Side-chain replacements in a nanobody against Mesoterricola thioredoxin

The target is thioredoxin from Mesoterricola, a member of the familiar family of small proteins that reduce disulfide bonds. The site combines a helical surface with an exposed stretch of β-strand and the loop leading into it.

Target sequence: MSTPFPAVDDATFREAVASGTTLVDVWAPWCGACRTLGATLQQLAPALDPALKVVQLDSEANPATAAALGVLALPTLLLFRDGALVGRRVGALGRQGILAFVAGD

Starting nanobody sequence: QVQLQESGGGLVQAGGSLRLSCAASGRTDNILTMGWFRQAPGKEREFVAAVEFLFDSTYYADSVKGRFTISRDNAKNTVFLQMNSLKPEDTAVYYCAGSTSINGVEDESQYPYWGKGTQVTVSS

Predicted starting complex, target first:
């Protein structure tokens, strides 16, 4: 686990989710559970579908996007397919939960 | 479950104005686009206007550009359609619609949530 996932911000978020399948990790620097989830995602990366894009959104730095997405608690995972928000998971989530979430279960 | 409720329809003379409102309730946190469609008697339902929430991008049918303005409140649960310079051909039932997608905003098949509609009648 040596390469972090790309960060997105208020300016780049729309393009990042407009096409393809994107998992969004919404986090904040003060959130310990968010760091745990992020580490689990990094460990999972080789097992994820190579077509799945994974991006990270710092909700403290990007409050407009977090508000538009209705994010009220952290951590939150969002799943987009071709610009449509198709999944939302709030709270801590382990390896199998993440795999089920991205599969659309 | 998402429920959409339109209001503000009515009878108005040509050249007049109306403002439609659409209130969303229920599980609205996944809605990223809201729009207006209309159906005149004997015609297919057609796109009027939409607002996409991530960039507050607005979209209008050519027939209403410059006359109609879509907006939303900061709480994002209500959208408005300001209709100015109304013409008899604007007579229709106006429907509010909601979508989880930022794409295809003019395509009614992209909208899973629909209001019951509000009648707008423009007399000559």
């Amino acid at each position: 686990m040596s390469t972090p996932f790309p960060a997105v911000d208020d300016a780049t978020f729309r393009e990042a989710v407009a096409s393809g399948t994107t998992l969004v990790d919404v986090w904040a620097p003060w959130c310990g559970a968010c760091r745990t989830l992020g580490a689990t995602l990094q460990q999972l990366a080789p097992a994820l579908d190579p077509a799945l894009k994974v991006v990270q959104l710092d909700s403290e730095a990007n409050p407009a996007t977090a508000a538009a997405l209705g994010v009220l608690a952290l951590p939150t995972l969002l799943l987009f397919r071709d610009g449509a928000l198709v999944g939302r998971r709030v709270g801590a989530l382990g390896r199998q939960g993440i795999l089920a979430f991205v599969a659309g279960d | 479950q998402v429920q959409l409720q339109e209001s503000g329809g009515g009878l108005v003379q040509a050249g007049g104005s109306l403002r439609l409102s659409c209130a969303a309730s229920g599980r609205t946190d996944n809605i990223l686009t809201m729009g207006w469609f209309r159906q005149a008697p004997g015609k297919e339902r057609e796109f009027v206007a939409a607002v996409e929430f991530l960039f507050d991008s607005t979209y209008y049918a050519d027939s209403v550009k410059g006359r109609f303005t879509i907006s939303r409140d900061n709480a994002k649960n209500t959208v408005f359609l300001q209709m100015n310079s109304l013409k008899p051909e604007d007579t229709a039932v106006y429907y509010c619609a909601g979508s989880t997608s930022i794409n295809g905003v003019e395509d009614e098949s992209q909208y899973p949530y629909w209001g019951k509609g509000t009648q707008v009648t423009v007399s000559s």

Residues are numbered sequentially along each chain, without an antibody scheme. All structures and changes in binding here are predictions, not measurements.

In the starting model, the binder's CDR1 lies against target Phe80, Leu85 and Arg88. CDR2 meets the helical surface around target Phe13, Arg14 and Leu69, while CDR3 runs alongside target Asp82 to Leu85 and reaches Ala18. Each variant is made from the running best, initially this design, and compared with it.

1. Binder Tyr59 to Ser, Ser101 to Glu and Asn103 to Leu together give a far poorer predicted binder. Beforehand, Tyr59 in CDR2 only grazes target Arg14, while in CDR3 Ser101 rests on target Ala84 and Asn103 hydrogen-bonds to the backbone of target Ala18 and Asp82. The variant cannot be placed reliably, so its contacts are unknown. A leucine side chain cannot form those hydrogen bonds, but any of the three replacements could be responsible.

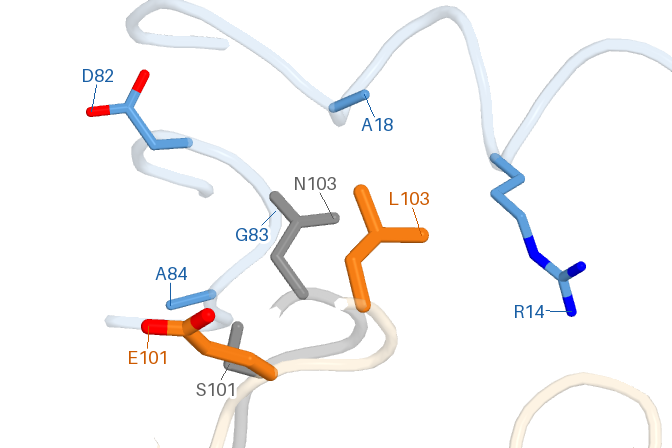
Binder Asn103 to Leu and Ser101 to Glu, with old side chains in gray, new ones in orange, and target Arg14, Ala18, Asp82, Gly83 and Ala84 in blue. In every panel, a dashed line is a polar contact in that particular model; a bond that most other predictions lack is treated as absent in the text.

2. Leu32 to Val, in the binder's CDR1, is predicted to impair binding severely. Leucine lies against target Phe80, whereas valine keeps no consistent contact with the target. Both are hydrophobic, so the likely problem is reach: valine is one carbon shorter and falls short of the ring.

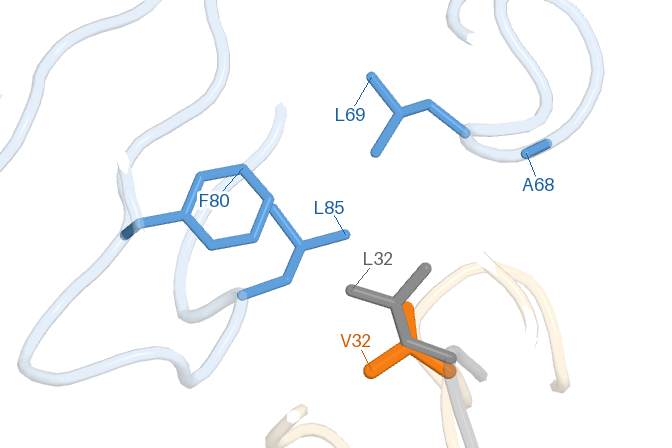
Binder Leu32 to Val, with target Ala68, Leu69, Phe80 and Leu85.

3. Binder Asn30 to Tyr, with Phe53 to Leu, is predicted to improve binding, and this variant becomes the running best. In CDR1, Asn30 touches target Leu85 and hydrogen-bonds to Arg88. Tyrosine covers the whole target stretch of Leu85, Val86, Gly87 and Arg88, and bonds to the Arg88 backbone. Position 53 in CDR2 only brushes target Ala68 with either side chain, although binder Leu54 gains a contact there. A ring lying where glycine leaves the strand exposed is a plausible source of the gain, but this variant does not separate the two replacements.

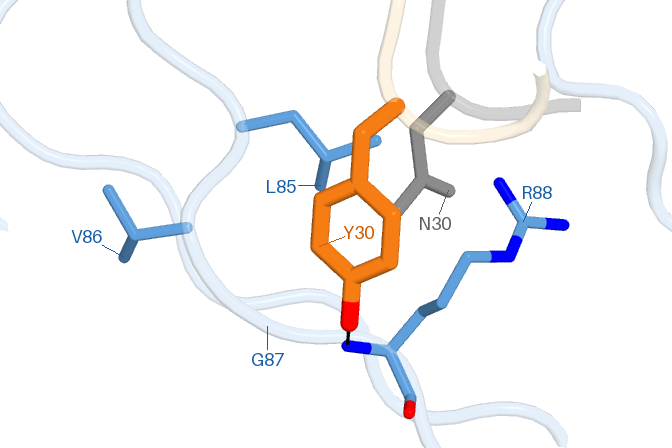
Binder Asn30 to Tyr, with target Leu85, Val86, Gly87 and Arg88.

4. Thr100 to Lys, in the binder's CDR3, leaves predicted binding about the same and is not carried forward. Both residues make the same backbone-to-backbone hydrogen bond with target Leu85. A main-chain contact would explain why such different side chains serve equally well.

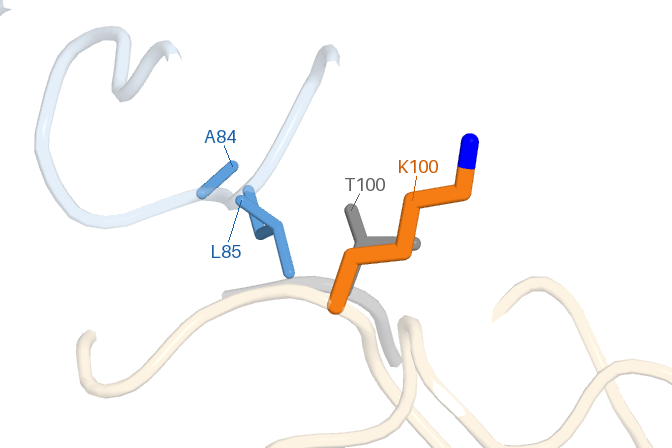
Binder Thr100 to Lys beside target Ala84 and Leu85.

5. Binder Leu32 to Arg brings a large predicted loss. In the running best, leucine touches both Phe80 and Leu85 of the target. Arginine keeps Leu85 and finds a hydrogen bond to the backbone of target Ala68, but gives up Phe80. Valine loses that ring too, which suggests that hydrophobic contact with Phe80 matters and that a new polar bond is no substitute.

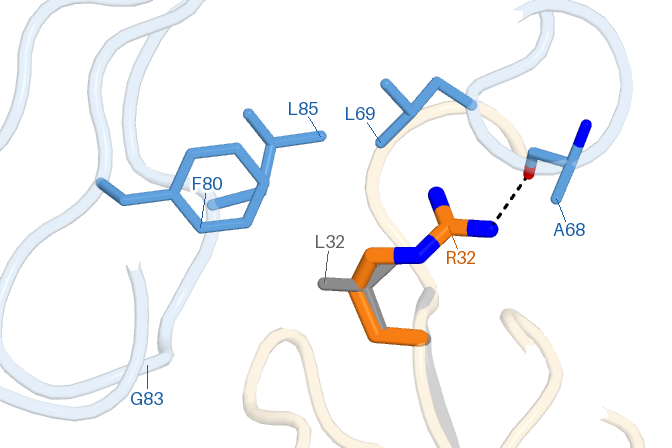
Binder Leu32 to Arg among target Ala68, Leu69, Phe80, Gly83 and Leu85.

6. With Asp29 to Ile and Tyr59 to Trp, the nanobody is predicted to bind much worse. Asp29 in CDR1 lies against target Arg88 and holds it through a salt bridge and a backbone hydrogen bond. Isoleucine retains only the packing. Binder position 59 remains at the fringe of target Arg14 with either ring, so the lost polar interactions at 29 are the likelier cause, though neither replacement is tested alone.

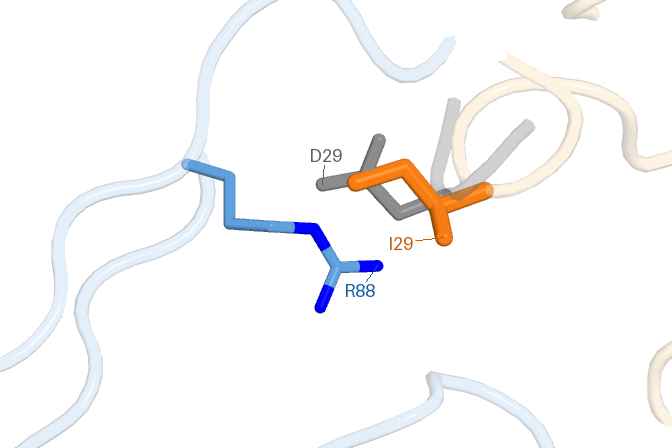
Binder Asp29 to Ile next to target Arg88.

7. Binder Ser101 to His makes a much poorer predicted binder. Histidine sits against target Ala84 just as serine does, but nearby binder Asn103 loses its hydrogen bond to the backbone of target Asp82. The ring may disturb how CDR3 seats against this target loop, so that the cost appears two residues away.

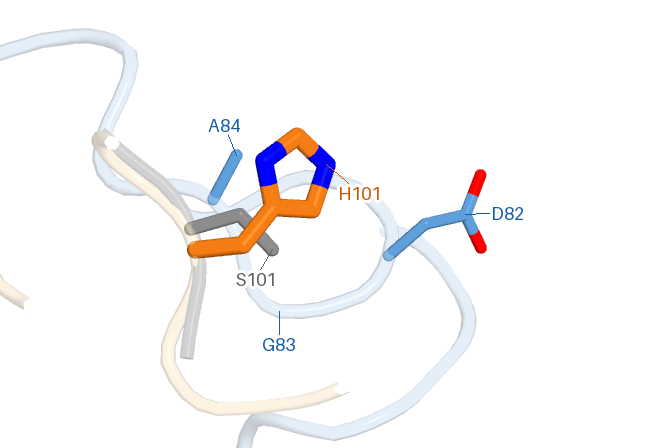
Binder Ser101 to His, with target Asp82, Gly83 and Ala84.

8. Binder Tyr30 to Ser and Asn103 to Arg are together predicted to impair binding greatly. No trustworthy model of the complex emerges, so only the old contacts offer a guide. Serine is too small to cover target Leu85 through Arg88 as tyrosine does, and arginine may be too long to reproduce the asparagine's bonds to target Ala18 and Asp82. Either or both could account for the loss.

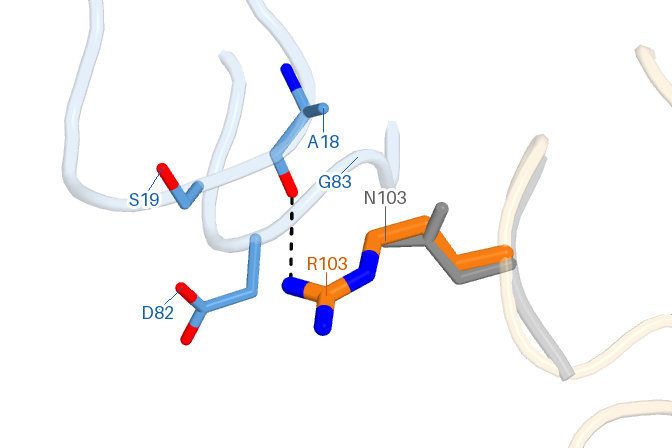
Binder Asn103 to Arg, with target Ala18, Ser19, Asp82 and Gly83.

9. Glu52 to Gln and Ser101 to Arg give a nanobody that is predicted to bind worse. Glu52 in CDR2 forms a salt bridge with target Arg14, which neutral glutamine hardly contacts, and binder Phe55 also loses its hold on that arginine. Arg101 keeps the contact with target Ala84 and adds a hydrogen bond to the Asp82 backbone. One reasonable reading is that the added bond fails to repay the missing charge pair.

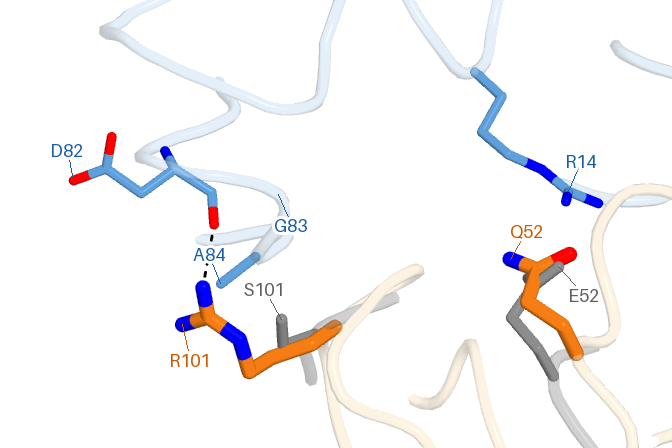
Binder Ser101 to Arg and Glu52 to Gln, with target Arg14, Asp82, Gly83 and Ala84.

10. Binder Tyr30 to Phe makes little difference to predicted binding, and the running best keeps tyrosine. Phenylalanine still covers target Leu85 through Arg88 but lacks the hydrogen bond to the Arg88 backbone. The ring therefore appears to do most of the work, with the hydroxyl adding little.

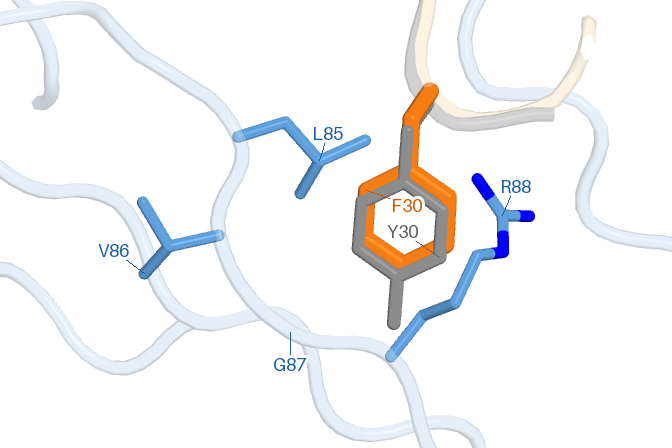
Binder Tyr30 to Phe along target Leu85 through Arg88.

11. Binder Tyr30 to Lys causes a large predicted loss. The broad contact with the target strand dwindles to a glancing touch on Leu85. Lysine offers no flat face to lay on the strand, and its positive charge may also be unwelcome near target Arg88.

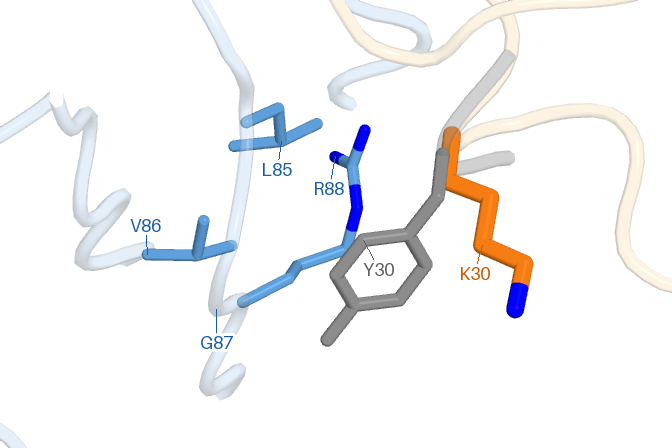
Binder Tyr30 to Lys, with target Leu85 through Arg88.

12. Phe55 to Leu, in the binder's CDR2, yields a better predicted binder and the new running best. Phenylalanine touches target Phe13 and Arg14, and leucine only Arg14. Meanwhile binder Leu54 trades its contact with target Ala68 for one with Arg14. The smaller side chain may let CDR2 settle more comfortably around the arginine, since its own contacts do not explain the gain.

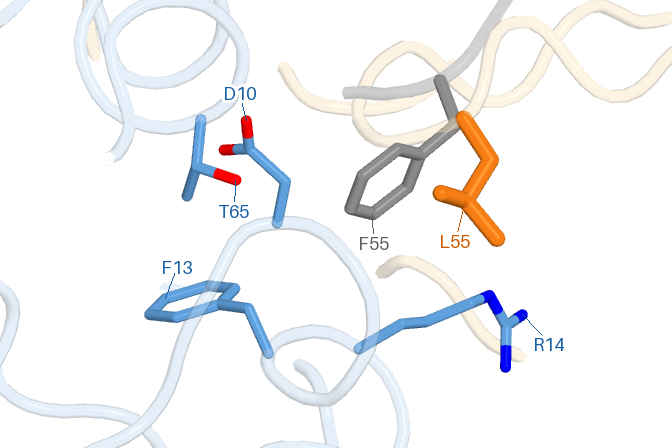
Binder Phe55 to Leu, with target Asp10, Phe13, Arg14 and Thr65.

13. Binder Leu54 to Val, Leu55 to Ile and Ser101 to Leu are jointly predicted to impair binding. Leu54 touches target Phe13, Arg14 and Leu69, whereas valine meets only Ala68. Ile55 stays on target Arg14, and Leu101 adds target Gly83 to Ala84. Elsewhere, binder Leu32 gains target Leu69 and Leu85, and binder Ile102 gains Phe13. However, Ile102 loses its backbone hydrogen bond to target Arg14, and both it and binder Asn103 lose their contacts with target Ala18. The new packing apparently does not compensate, though the loss cannot be assigned to one replacement.

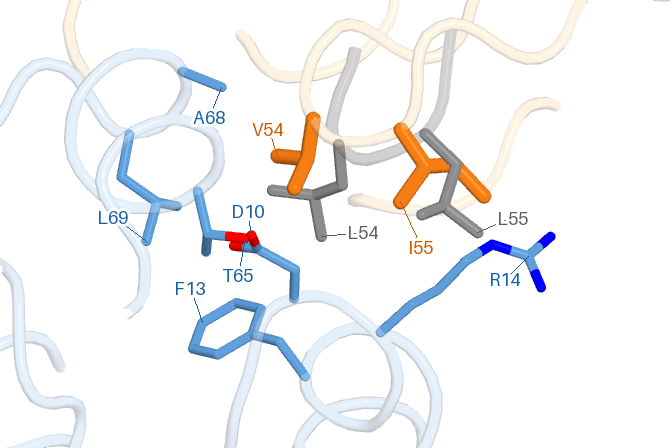
Binder Leu54 to Val and Leu55 to Ile, with target residues including Phe13, Arg14, Ala68 and Leu69.

14. Binder Tyr30 to Leu with Ile102 to Thr is predicted to bind far worse, and its position on the target is uncertain. In the running best, Ile102 in CDR3 nestles against target Arg14, Ala18 and Gly83, with backbone hydrogen bonds to Arg14 and Gly83. Threonine offers less hydrophobic surface there, while leucine at 30 removes the ring that covers the target strand. Both are plausible contributors.

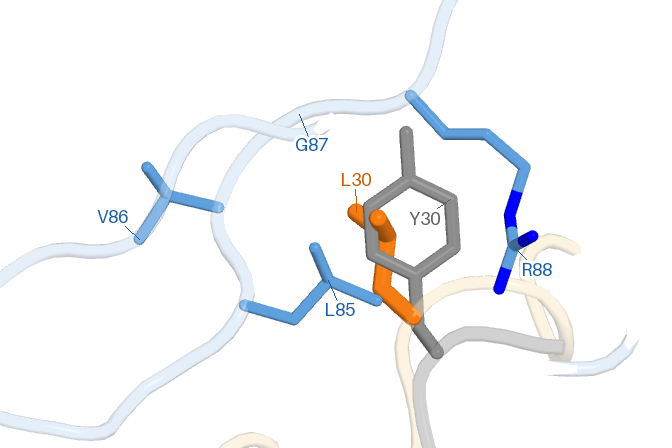
Binder Tyr30 to Leu, with target Leu85 through Arg88.

15. Binder Leu53 to Phe, Thr100 to Lys and Ser101 to Asn produce a predicted gain, and all three pass into the running best. The restored Phe53 remains marginal to target Ala68, and Lys100 keeps the main-chain bond to target Leu85. Asn101 extends the serine's contact with target Ala84 to include Gly83. That extra contact, and the earlier neutrality of Lys100, make Asn101 a candidate for the gain, but no variant isolates it.

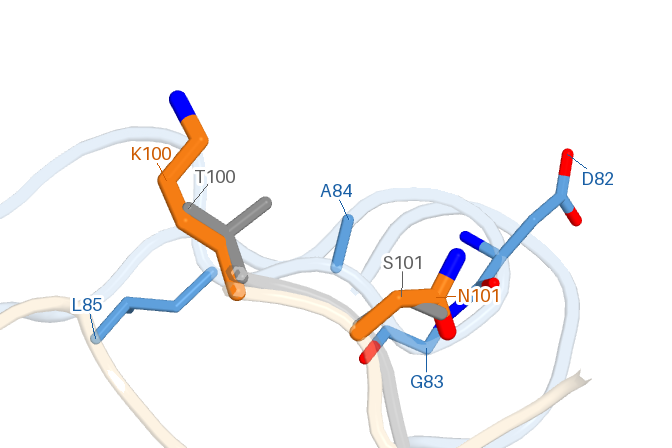
Binder Ser101 to Asn and Thr100 to Lys beside target Asp82 through Leu85.

16. Binder Leu55 to Phe, a return to the starting residue, is predicted to impair binding sharply. The ring keeps target Arg14 and adds Ala11, yet binder Leu54 loses its contact with Arg14. This mirrors variant 12 and supports the idea that leucine at 55 helps by letting its neighbour reach the arginine.

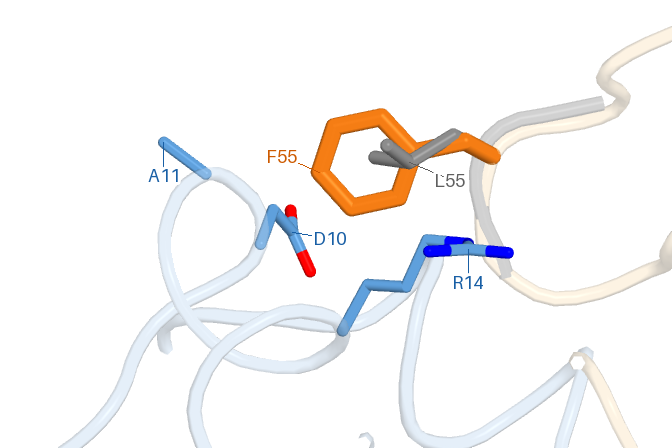
Binder Leu55 to Phe, with target Asp10, Ala11 and Arg14.

17. With binder Leu54 to Ile, predicted binding is essentially unchanged, and leucine stays. Both isomers contact target Phe13, Arg14 and Leu69. This largely hydrophobic patch seems to accept different branching, provided the side chain still spans it.

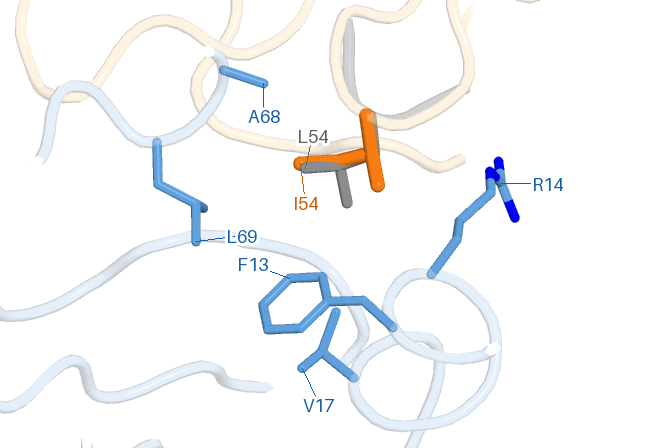
Binder Leu54 to Ile among target Phe13, Arg14, Val17, Ala68 and Leu69.

18. Binder Leu54 to Met and Asn103 to Met make a far poorer predicted binder. Met54 keeps target Phe13 and Leu69 but exchanges Arg14 for Ala68. Met103 lies against target Arg14 and Ala18 in place of the hydrogen bonds to the Ala18 and Asp82 backbone, and binder Ile102 loses Ala18. New hydrogen bonds form from binder Tyr59 to target Arg14 and from binder Asn101 to the target Asp82 backbone. They seem not to offset what is lost, although the share of each methionine is unknown.

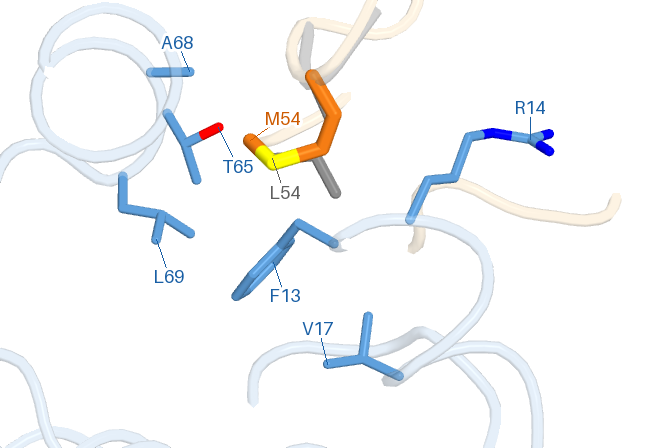
Binder Leu54 to Met, with target Phe13, Arg14, Val17, Thr65, Ala68 and Leu69.

19. Binder Tyr30 to Arg together with Ile102 to Asn gives a large predicted loss, with no dependable placement on the target. Arginine removes the ring from the target strand and would bring positive charge near target Arg88. Asparagine would put a polar amide where isoleucine meets target Arg14, Ala18 and Gly83. Both explanations are inferred from the old contacts alone.

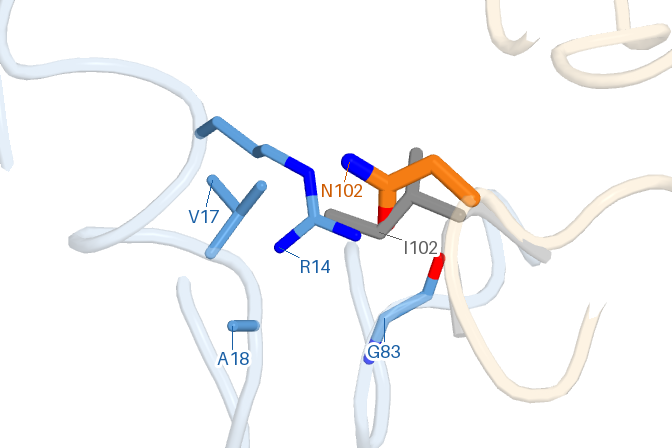
Binder Ile102 to Asn, with the variant superimposed on the earlier design's pose, beside target Arg14, Val17, Ala18 and Gly83.

The overall best is variant 15, a far better predicted binder than the starting design, with a confidently modelled interface. Its net replacements are Asn30 to Tyr, Phe55 to Leu, Thr100 to Lys and Ser101 to Asn.

Final nanobody sequence: QVQLQESGGGLVQAGGSLRLSCAASGRTDYILTMGWFRQAPGKEREFVAAVEFLLDSTYYADSVKGRFTISRDNAKNTVFLQMNSLKPEDTAVYYCAGSKNINGVEDESQYPYWGKGTQVTVSS

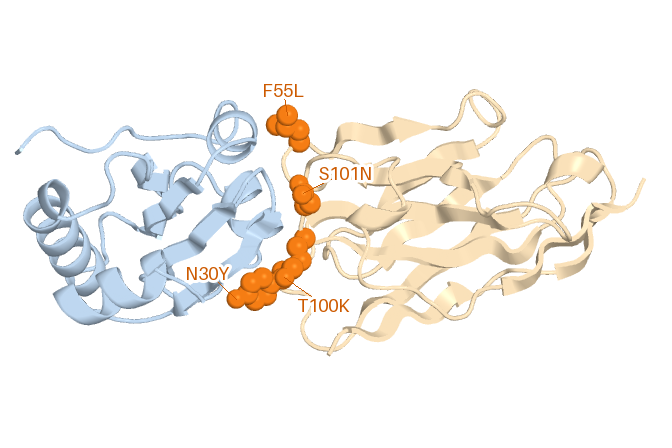
The whole final complex, with the target in pale blue, the binder in pale orange and the side chains that differ from the start as orange spheres.

In the binder's CDR1, the predictions favor an aromatic ring at 30, either tyrosine or phenylalanine, lying along target Leu85 through Arg88, and leucine at 32 to reach target Phe80. In CDR2 they favor leucine or isoleucine at 54 against target Phe13, Arg14 and Leu69, with leucine beside it at 55. Binder Asp29 and Glu52, paired with target Arg88 and Arg14 respectively, also look worth keeping, though that evidence comes from combined replacements.

CDR3 largely recognizes the target's backbone. Binder position 100 accepts threonine or lysine, and the best model has asparagine at 101, hydrophobic isoleucine at 102 and hydrogen-bonding asparagine at 103, again judged only in combinations. The clearest things to avoid in the binder are lysine at 30, valine or arginine at 32, phenylalanine at 55 and histidine at 101. Across the site, the predictions favor preserving the hydrophobic fit, the salt bridges and the CDR3 hydrogen bonds over trading them for new contacts nearby.